# Reshaping a nanobody for a GntR family regulator

The target is a GntR family transcriptional regulator from Lactobacillaceae, possibly just one domain of it. The site is a largely helical surface where acidic side chains mix with hydrophobic and basic ones.

Target sequence: MEFKDNIPIYLQIEDLIRNNIVNNEYHLGDKIPSVRELSLELSVNINTVQKAISNLVDDGIVITKRGQGNFVTEDVSVIDKLRDDQIHEIVEEMYYALSALNLDNDQIISKVKTYIEKKGELKNGKRNRNKGFIIQ

Starting nanobody (VHH): QVQLQESGGGLVQAGGSLRLSCAASGSISRIYAMGWYRQAPGKEREQVAGINYLGTPYYADSVKGRFTISRDNDTVYLQMNSLKPEDTAVYYCAAATKRIPLDGDGYDYWGQGTQVTVSS

Backbone model:
């Protein structure tokens, strides 16, 4: 895994774990790899991993069970809020980045719509490429 | 627990520039967002700018194009250019240890404030 230089590593580890929960790589009540295992897998100092896990425990996203390790919470409402917060953060980042280029709300909507439509057209073009040129 | 230390305030003539900085210290769990607020005499405190841990900035309309917020880990900066007399205020550094909206409430740590005075 490659970390971005401008973001603290412990926050990127927190994001990695949150994303795995939101995208169902980790499920409710699943055991999370130990701090030591994560340190080895990510090639990150163990204290940095401990900080990330401790922060997720403080948030109620991760639950420490004495003698057993760290687990994803079983509280569905915590996970639902986590997903909603992540979606909001993505949309907010897009909105302010485009606003900084002096786009108004209608222009932002138009740019996003055009991009999504173009993605659909590229997929349809690939699927239908040979139909237009088949001479039987 | 987070402690915030501002610096860079002072007296400047209209059209001039100042750079504010604010460093966070103490028993820090994490800082999701940092920002700058200001309060002029007789007015409510208002948000000037914010920046989250992803580097996404927010600016109030009154300062867009003149002010630039930036962040290096737990230190936040505010470059203030083309200063106007109406920018005169006490400027406060703020930090959030929880995920908050860029332009919303939820900053839970505050600095002591630094005076910025812009003369005609």
């Amino acid at each position: 895994m490659e970390f971005k230089d401008n973001i603290p590593i412990y926050l990127q580890i927190e994001d990695l774990i949150r994303n795995n929960i939101v995208n169902n790589e980790y499920h409710l009540g699943d055991k999370i790899p130990s701090v030591r295992e994560l340190s080895l897998e990510l090639s990150v100092n163990i204290n940095t991993v401990q900080k990330a896990i401790s922060n997720l425990v403080d948030d109620g996203i991760v639950i420490t069970k004495r003698g057993q390790g760290n687990f994803v919470t079983e509280d569905v409402s915590v996970i639902d809020k986590l997903r909603d917060d992540q979606i909001h953060e993505i949309v907010e980042e897009m909105y302010y980045a485009l606003s900084a280029l002096n786009l108004d709300n209608d222009q932002i909507i138009s740019k996003v719509k055009t991009y999504i439509e173009k993605k659909g057209e590229l997929k349809n073009g690939k699927r239908n490429r040979n139909k237009g040129f088949i001479i039987q | 627990q987070v402690q915030l230390q501002e610096s860079g305030g002072g007296l400047v003539q209209a059209g001039g520039s100042l750079r504010l900085s604010c460093a966070a210290s103490g028993s820090i769990s994490r800082i999701y967002a940092m920002g700058w607020y200001r309060q002029a005499p007789g007015k409510e405190r208002e948000q000037v700018a914010g920046i989250n841990y992803l580097g996404t900035p927010y600016y109030a309309d009154s300062v867009k194009g003149r002010f630039t917020i930036s962040r290096d880990n737990d230190t936040v900066y505010l470059q203030m250019n083309s200063l106007k007399p109406e920018d005169t205020a006490v400027y406060y550094c703020a930090a959030a240890t929880k995920r908050i909206p860029l332009d919303g409430d939820g900053y839970d740590y505050w600095g002591q404030g630094t005076q910025v005075t812009v003369s005609s």

All structures and changes in binding here are computed predictions, not measurements. Numbering runs sequentially along each chain rather than following an antibody scheme.

Initially, the binder's CDR1 loop pairs Arg30 with target Glu14 and Asp59, while CDR2 and CDR3 lie against target Asp15, Glu89 and their neighbors. Each step makes swaps in the parent, the best design so far, and they carry forward only if the variant ranks higher.

## 1. I51L and L54K

Q: What do I51L and L54K do in CDR2?

A: The ranking is essentially unchanged, so the parent stays. Binder Leu54 rests against target Glu89, whereas Lys54 forms salt bridges with target Glu89 and Glu93. Position 51 makes no lasting contact either way. The cost of stripping water from those charges may offset their attraction.

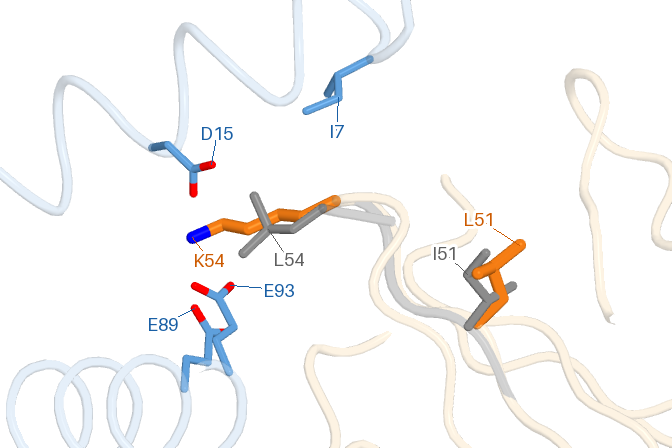
L54K and I51L, with old side chains gray, new ones orange, and target residues including Glu89 and Glu93 blue. Throughout, dashed lines are the polar contacts of just the one model drawn; the description keeps to bonds found in a majority of the models.

## 2. I31A and Y32T

Q: How does CDR1 respond to I31A and Y32T?

A: The modelled interface deteriorates. In the parent, Tyr32 lies against target Arg18 and hydrogen-bonds to it, while Ile31 grazes target Tyr10 and Leu11. Smaller side chains probably give up that surface, but the variant cannot be placed reliably.

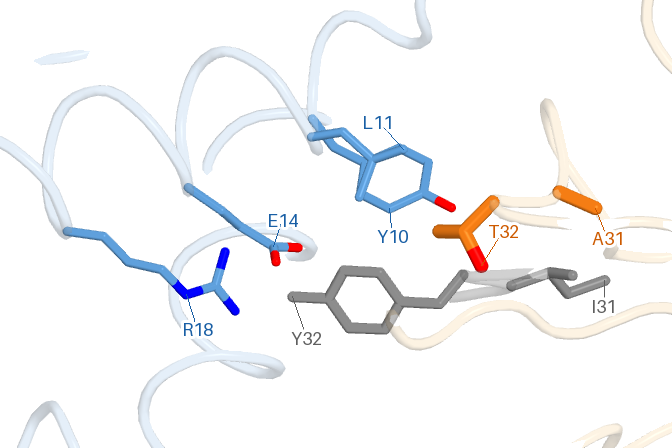
Y32T and I31A with target Tyr10, Leu11, Glu14 and Arg18.

## 3. N52E, L54K, R99K and D103P

Q: What comes of combining N52E, L54K, R99K and D103P?

A: The modelled interface improves greatly, and this becomes the parent. Binder Lys54 pairs with target Glu93. Lys99 keeps a salt bridge to target Glu89, loses the one to Asp15, and no longer crowds the target's positive Arg18. Pro103 removes a negative charge near target Glu92, along with a hydrogen bond to Tyr96. Binder Glu52 finds no steady partner.

The nanobody also shifts. Its Ile51 and framework Arg71 reach target Asn6, while its Tyr32 and Tyr53 lose hydrogen bonds to target Arg18 and Asp15. Reduced charge repulsion plausibly contributes, but no single swap can take the credit.

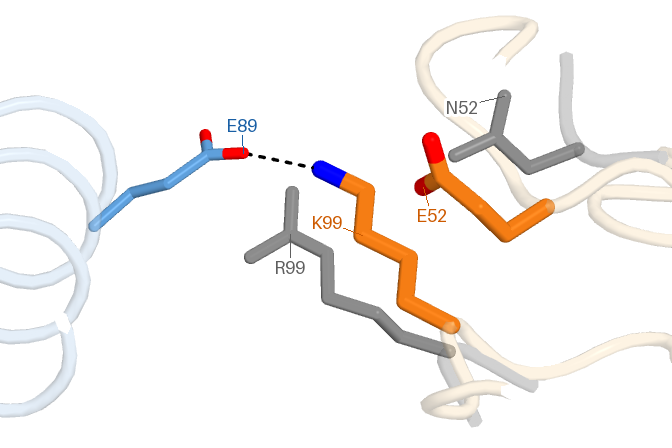
R99K and N52E with target Glu89, the old binder superimposed on the new pose.

## 4. S29Y, I31V, Y32V and I51N

Q: How do S29Y, I31V, Y32V and I51N fare?

A: They are strongly disfavored by the calculation. The parent's Ser29 and Ile31 make backbone hydrogen bonds to target Asn55 and Tyr10, while its Tyr32 and Ile51 touch target Leu11 and Asn6. With no trustworthy placement for the variant, any of these could be the sensitive spot.

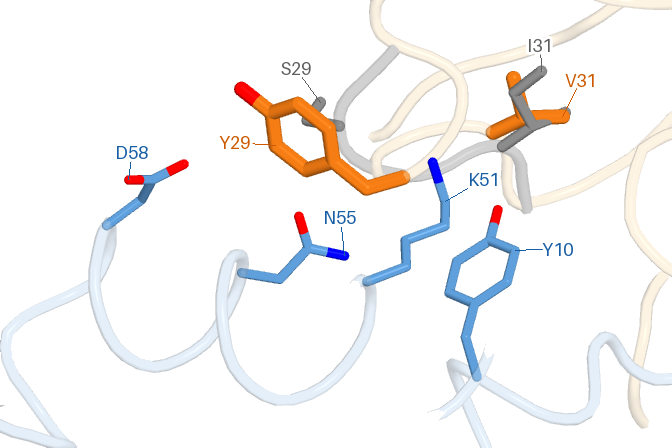
S29Y and I31V overlaid on the parent's pose, with target Tyr10, Lys51 and Asn55.

## 5. Y53D and G55L

Q: What if CDR2 takes Y53D and G55L?

A: The variant ranks far lower and finds no convincing fit. Binder Tyr53 hydrogen-bonds to target Glu93, which an aspartate might repel. Leucine could also crowd the spot where binder Gly55 skims target Asn6 and Ile7.

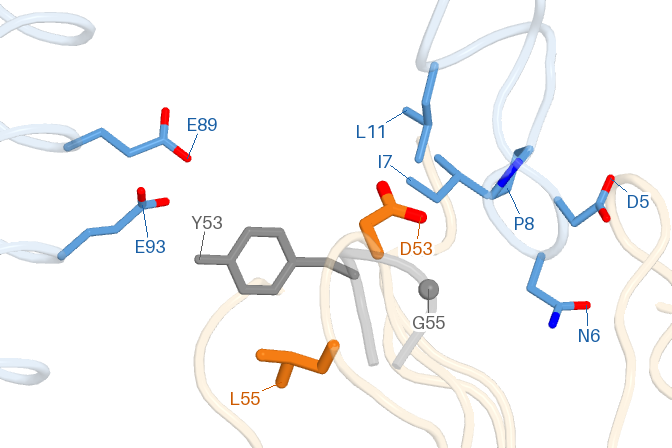
Y53D and G55L overlaid on the parent's pose, with target Asn6, Ile7 and Glu93.

## 6. I28T, S29D, I51E and Y53N

Q: What is the effect of I28T, S29D, I51E and Y53N?

A: These swaps are expected to hurt badly, and the binding geometry becomes uncertain. Binder Ile28 only brushes target Lys51, but the other three positions engage target Asn55, Asn6 and Glu93. Trading nonpolar surface for acids may suit this acid-rich site poorly.

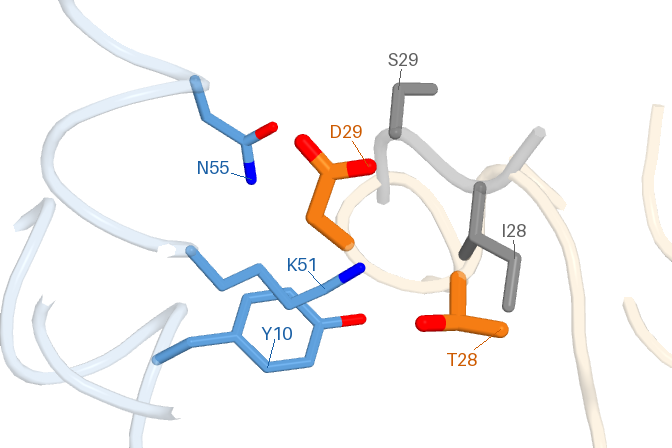
S29D and I28T overlaid on the parent's pose, with target Tyr10, Lys51 and Asn55.

## 7. S29G, I31V, I51N and Y53P

Q: Where do S29G, I31V, I51N and Y53P lead?

A: The modelled interaction gets weaker. Binder Gly29 and Val31 keep their backbone hydrogen bonds, which need no particular side chain, and Gly29 adds one to target Lys51. Framework Asn73 also reaches target Tyr10 and Thr48. However, binder positions 51 and 71 stop packing against target Asn6, and Pro53 cannot hydrogen-bond to target Glu93. Those losses apparently outweigh the gains.

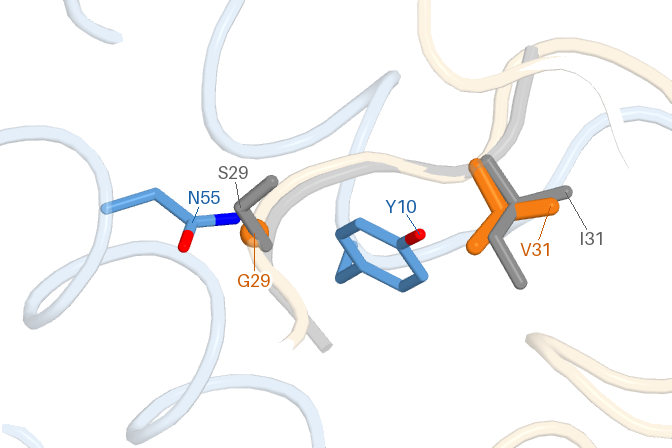
S29G and I31V with target Tyr10 and Asn55.

## 8. K54R and K99R

Q: What happens with K54R and K99R, which both preserve charge?

A: The design ranks much lower, with no dependable pose. The parent's lysines pair with target Glu93 and Glu89, and arginine's broader head may fit that arrangement poorly. Charge alone does not explain the result.

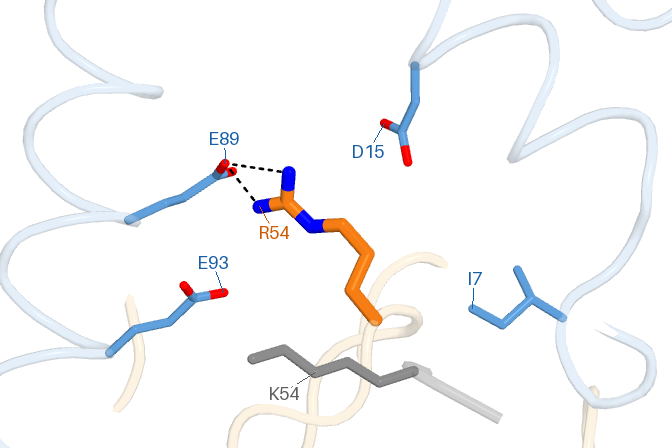
K54R with target Ile7, Asp15, Glu89 and Glu93.

## 9. R30P, I31F, Y32H and I51L

Q: How does the calculation treat R30P, I31F, Y32H and I51L?

A: It disfavors them heavily and cannot settle on a placement. Binder Arg30 bridges to target Glu14 and Asp59 while lying against Leu11 and Asn55. Proline has neither that charge nor that reach, and may distort CDR1, though the other swaps could share the blame.

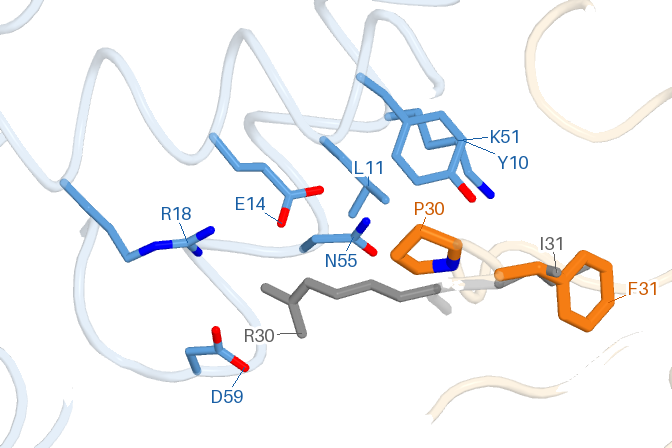
R30P and I31F overlaid on the parent's pose, with target Tyr10, Glu14 and Asp59.

## 10. S29Y, R30N, I51S and Y53F

Q: What about S29Y, R30N, I51S and Y53F?

A: The modelled interface deteriorates sharply, leaving the orientation unresolved. Neutral Asn30 cannot reproduce the binder's salt bridges to target Glu14 and Asp59, and Phe53 lacks the hydroxyl for bonding to target Glu93. Either loss could matter, as could the altered bulk at binder positions 29 and 51.

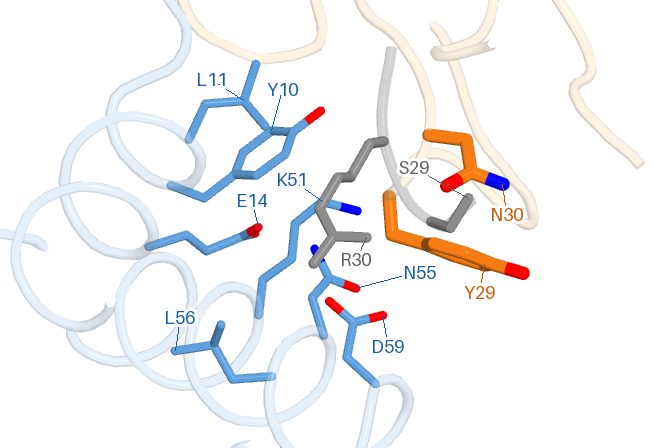
R30N and S29Y overlaid on the parent's pose, with target Glu14, Asn55 and Asp59.

## 11. I51L and P57L

Q: How do I51L and P57L fare together?

A: The pair is favored by the calculation and joins the parent. Binder Leu51 rests against target Asn6, as isoleucine does, and position 57 has no steady contact before or after. These contacts do not explain the gain, though replacing proline may let CDR2 settle differently.

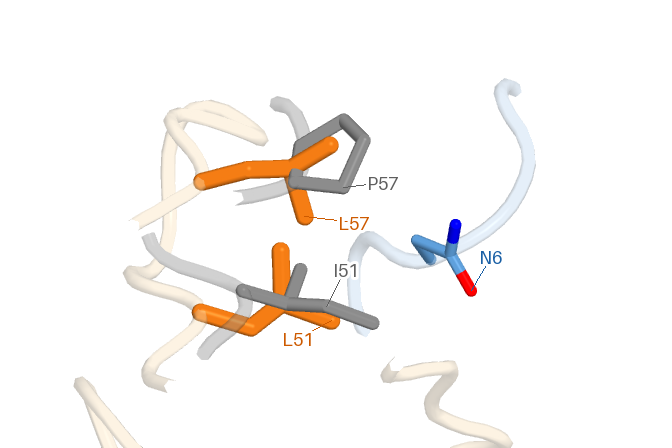
I51L and P57L with target Asn6.

## 12. L51I, E52R, K54R and K99R

Q: What follows from L51I, E52R, K54R and K99R?

A: The modelled interaction gets much weaker. The three arginines form salt bridges across target Asp15, Asp85, Glu89, Glu92 and Glu93, but Arg99 sits near target Arg18 and the pose moves. Binder Tyr53 regains target Leu11 and Asp15, while binder positions 31, 51, 71 and 73 lose contacts with target Tyr10, Asn6, Pro8 and Ile9, respectively. Extra salt bridges seem a poor trade for that grip.

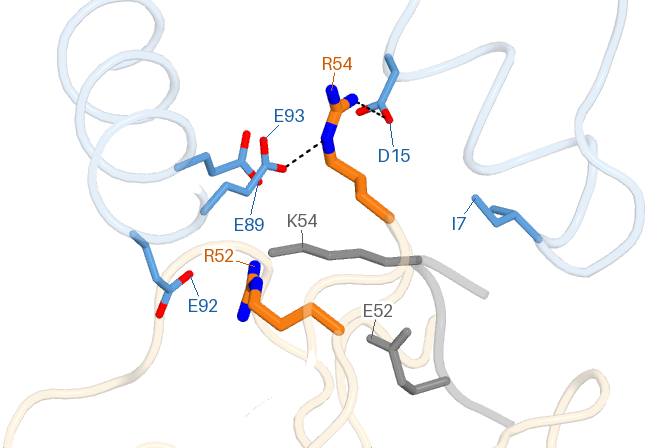
K54R and E52R with target Asp15, Glu89, Glu92 and Glu93.

## 13. S29Y and I31L

Q: What do S29Y and I31L do in CDR1?

A: They are expected to hurt considerably. Binder Tyr29 keeps the backbone hydrogen bond to target Asn55 and gains a bond to Asp59, but loses the one to Lys51. Binder Leu31 still bonds to target Tyr10. Such modest contact changes leave the size of the drop unexplained.

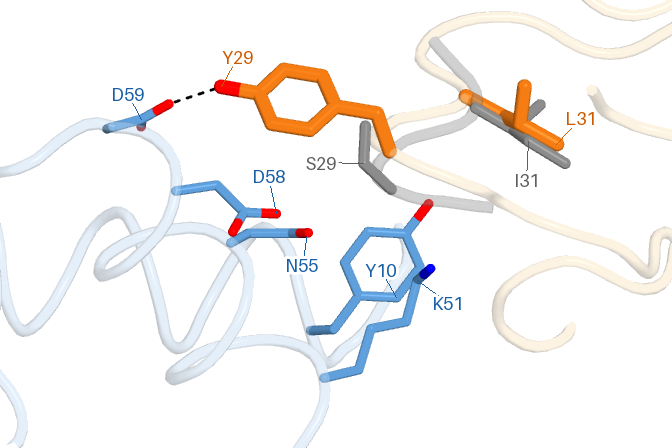
S29Y and I31L with target Tyr10, Lys51, Asn55 and Asp59.

## 14. L51I, K54L, L57P and P103D

Q: What if L51I, K54L, L57P and P103D restore four starting residues?

A: The variant ranks far lower and cannot be positioned with confidence. Leu54 cannot form a salt bridge with target Glu93, and Asp103 may again repel target Glu92. Binder Glu52 and Lys99 remain, so they alone do not sustain the predicted gains.

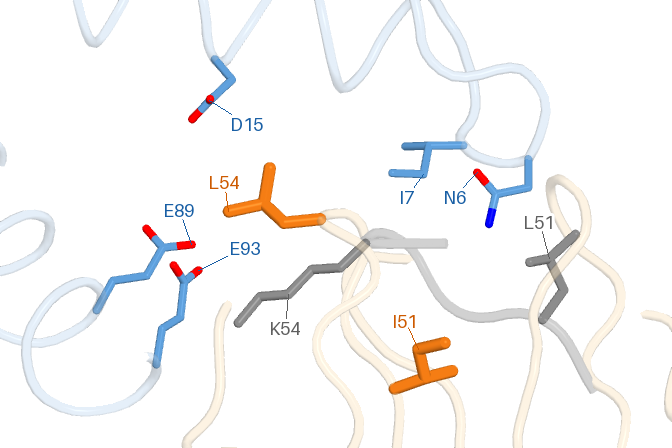
K54L and L51I with target Asn6, Glu89 and Glu93.

## 15. R30G, Y53R, K54A and K99R

Q: How do R30G, Y53R, K54A and K99R play out?

A: The modelled interface deteriorates severely, and no reliable arrangement emerges. Gly30 and Ala54 remove the side chains that pair with target Glu14, Asp59 and Glu93, a likely cause. The new arginines, at positions with little contact in the parent, do not compensate.

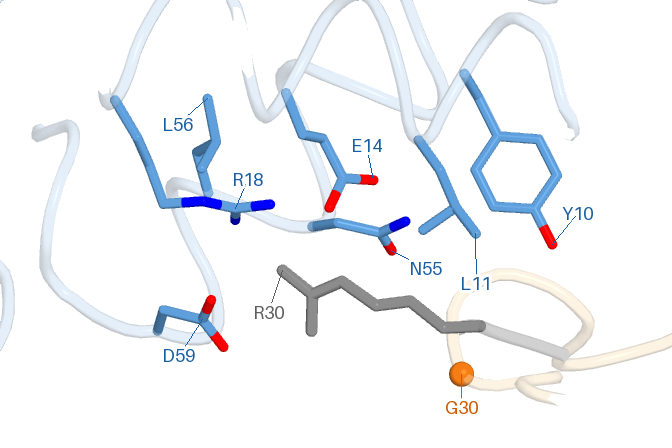
R30G overlaid on the parent's pose, with target Leu11, Glu14 and Asp59.

## What this target wants

The best design comes from step 11 and carries I51L, N52E, L54K, P57L, R99K and D103P. It ranks far above the start, with moderate confidence in its predicted interface.

Final sequence: QVQLQESGGGLVQAGGSLRLSCAASGSISRIYAMGWYRQAPGKEREQVAGLEYKGTLYYADSVKGRFTISRDNDTVYLQMNSLKPEDTAVYYCAAATKKIPLPGDGYDYWGQGTQVTVSS

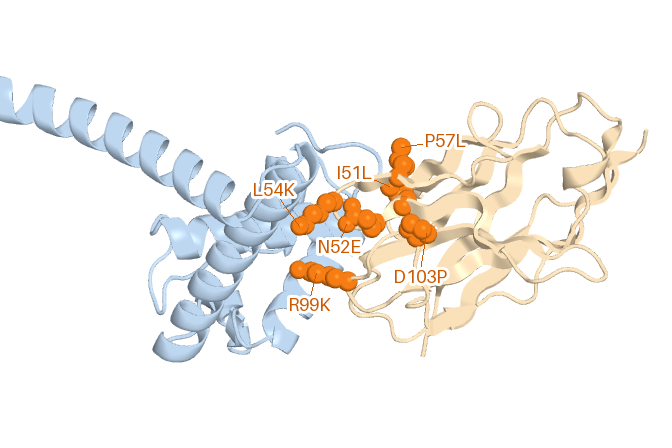
The final complex, with the target pale blue, the binder pale orange and side chains that differ from the start as orange spheres.

In CDR1, the predictions favor a long, positive Arg30 that lies across target Tyr10 and Leu11 and pairs with Glu14 and Asp59. Beside it, small Ser29 and Ile31 supply backbone hydrogen bonds, and aromatic Tyr32 covers target Leu11. In CDR2, they favor aliphatic Leu51 against target Asn6 and Lys54 opposite target Glu93. The framework contributes too: its polar Arg71, Asn73 and Asp74, never swapped here, engage the target's Asn6 to Tyr10 stretch, Thr48 and Lys51.

The calculation disfavors variants that remove binder Arg30 or Tyr53, put tyrosine at 29, make 51 polar, or replace the lysines at 54 and 99 with arginine. Because swaps always come in groups, these preferences are inferences. Overall, the predictions favor keeping the hold around target Tyr10 and placing charges selectively over simply adding salt bridges.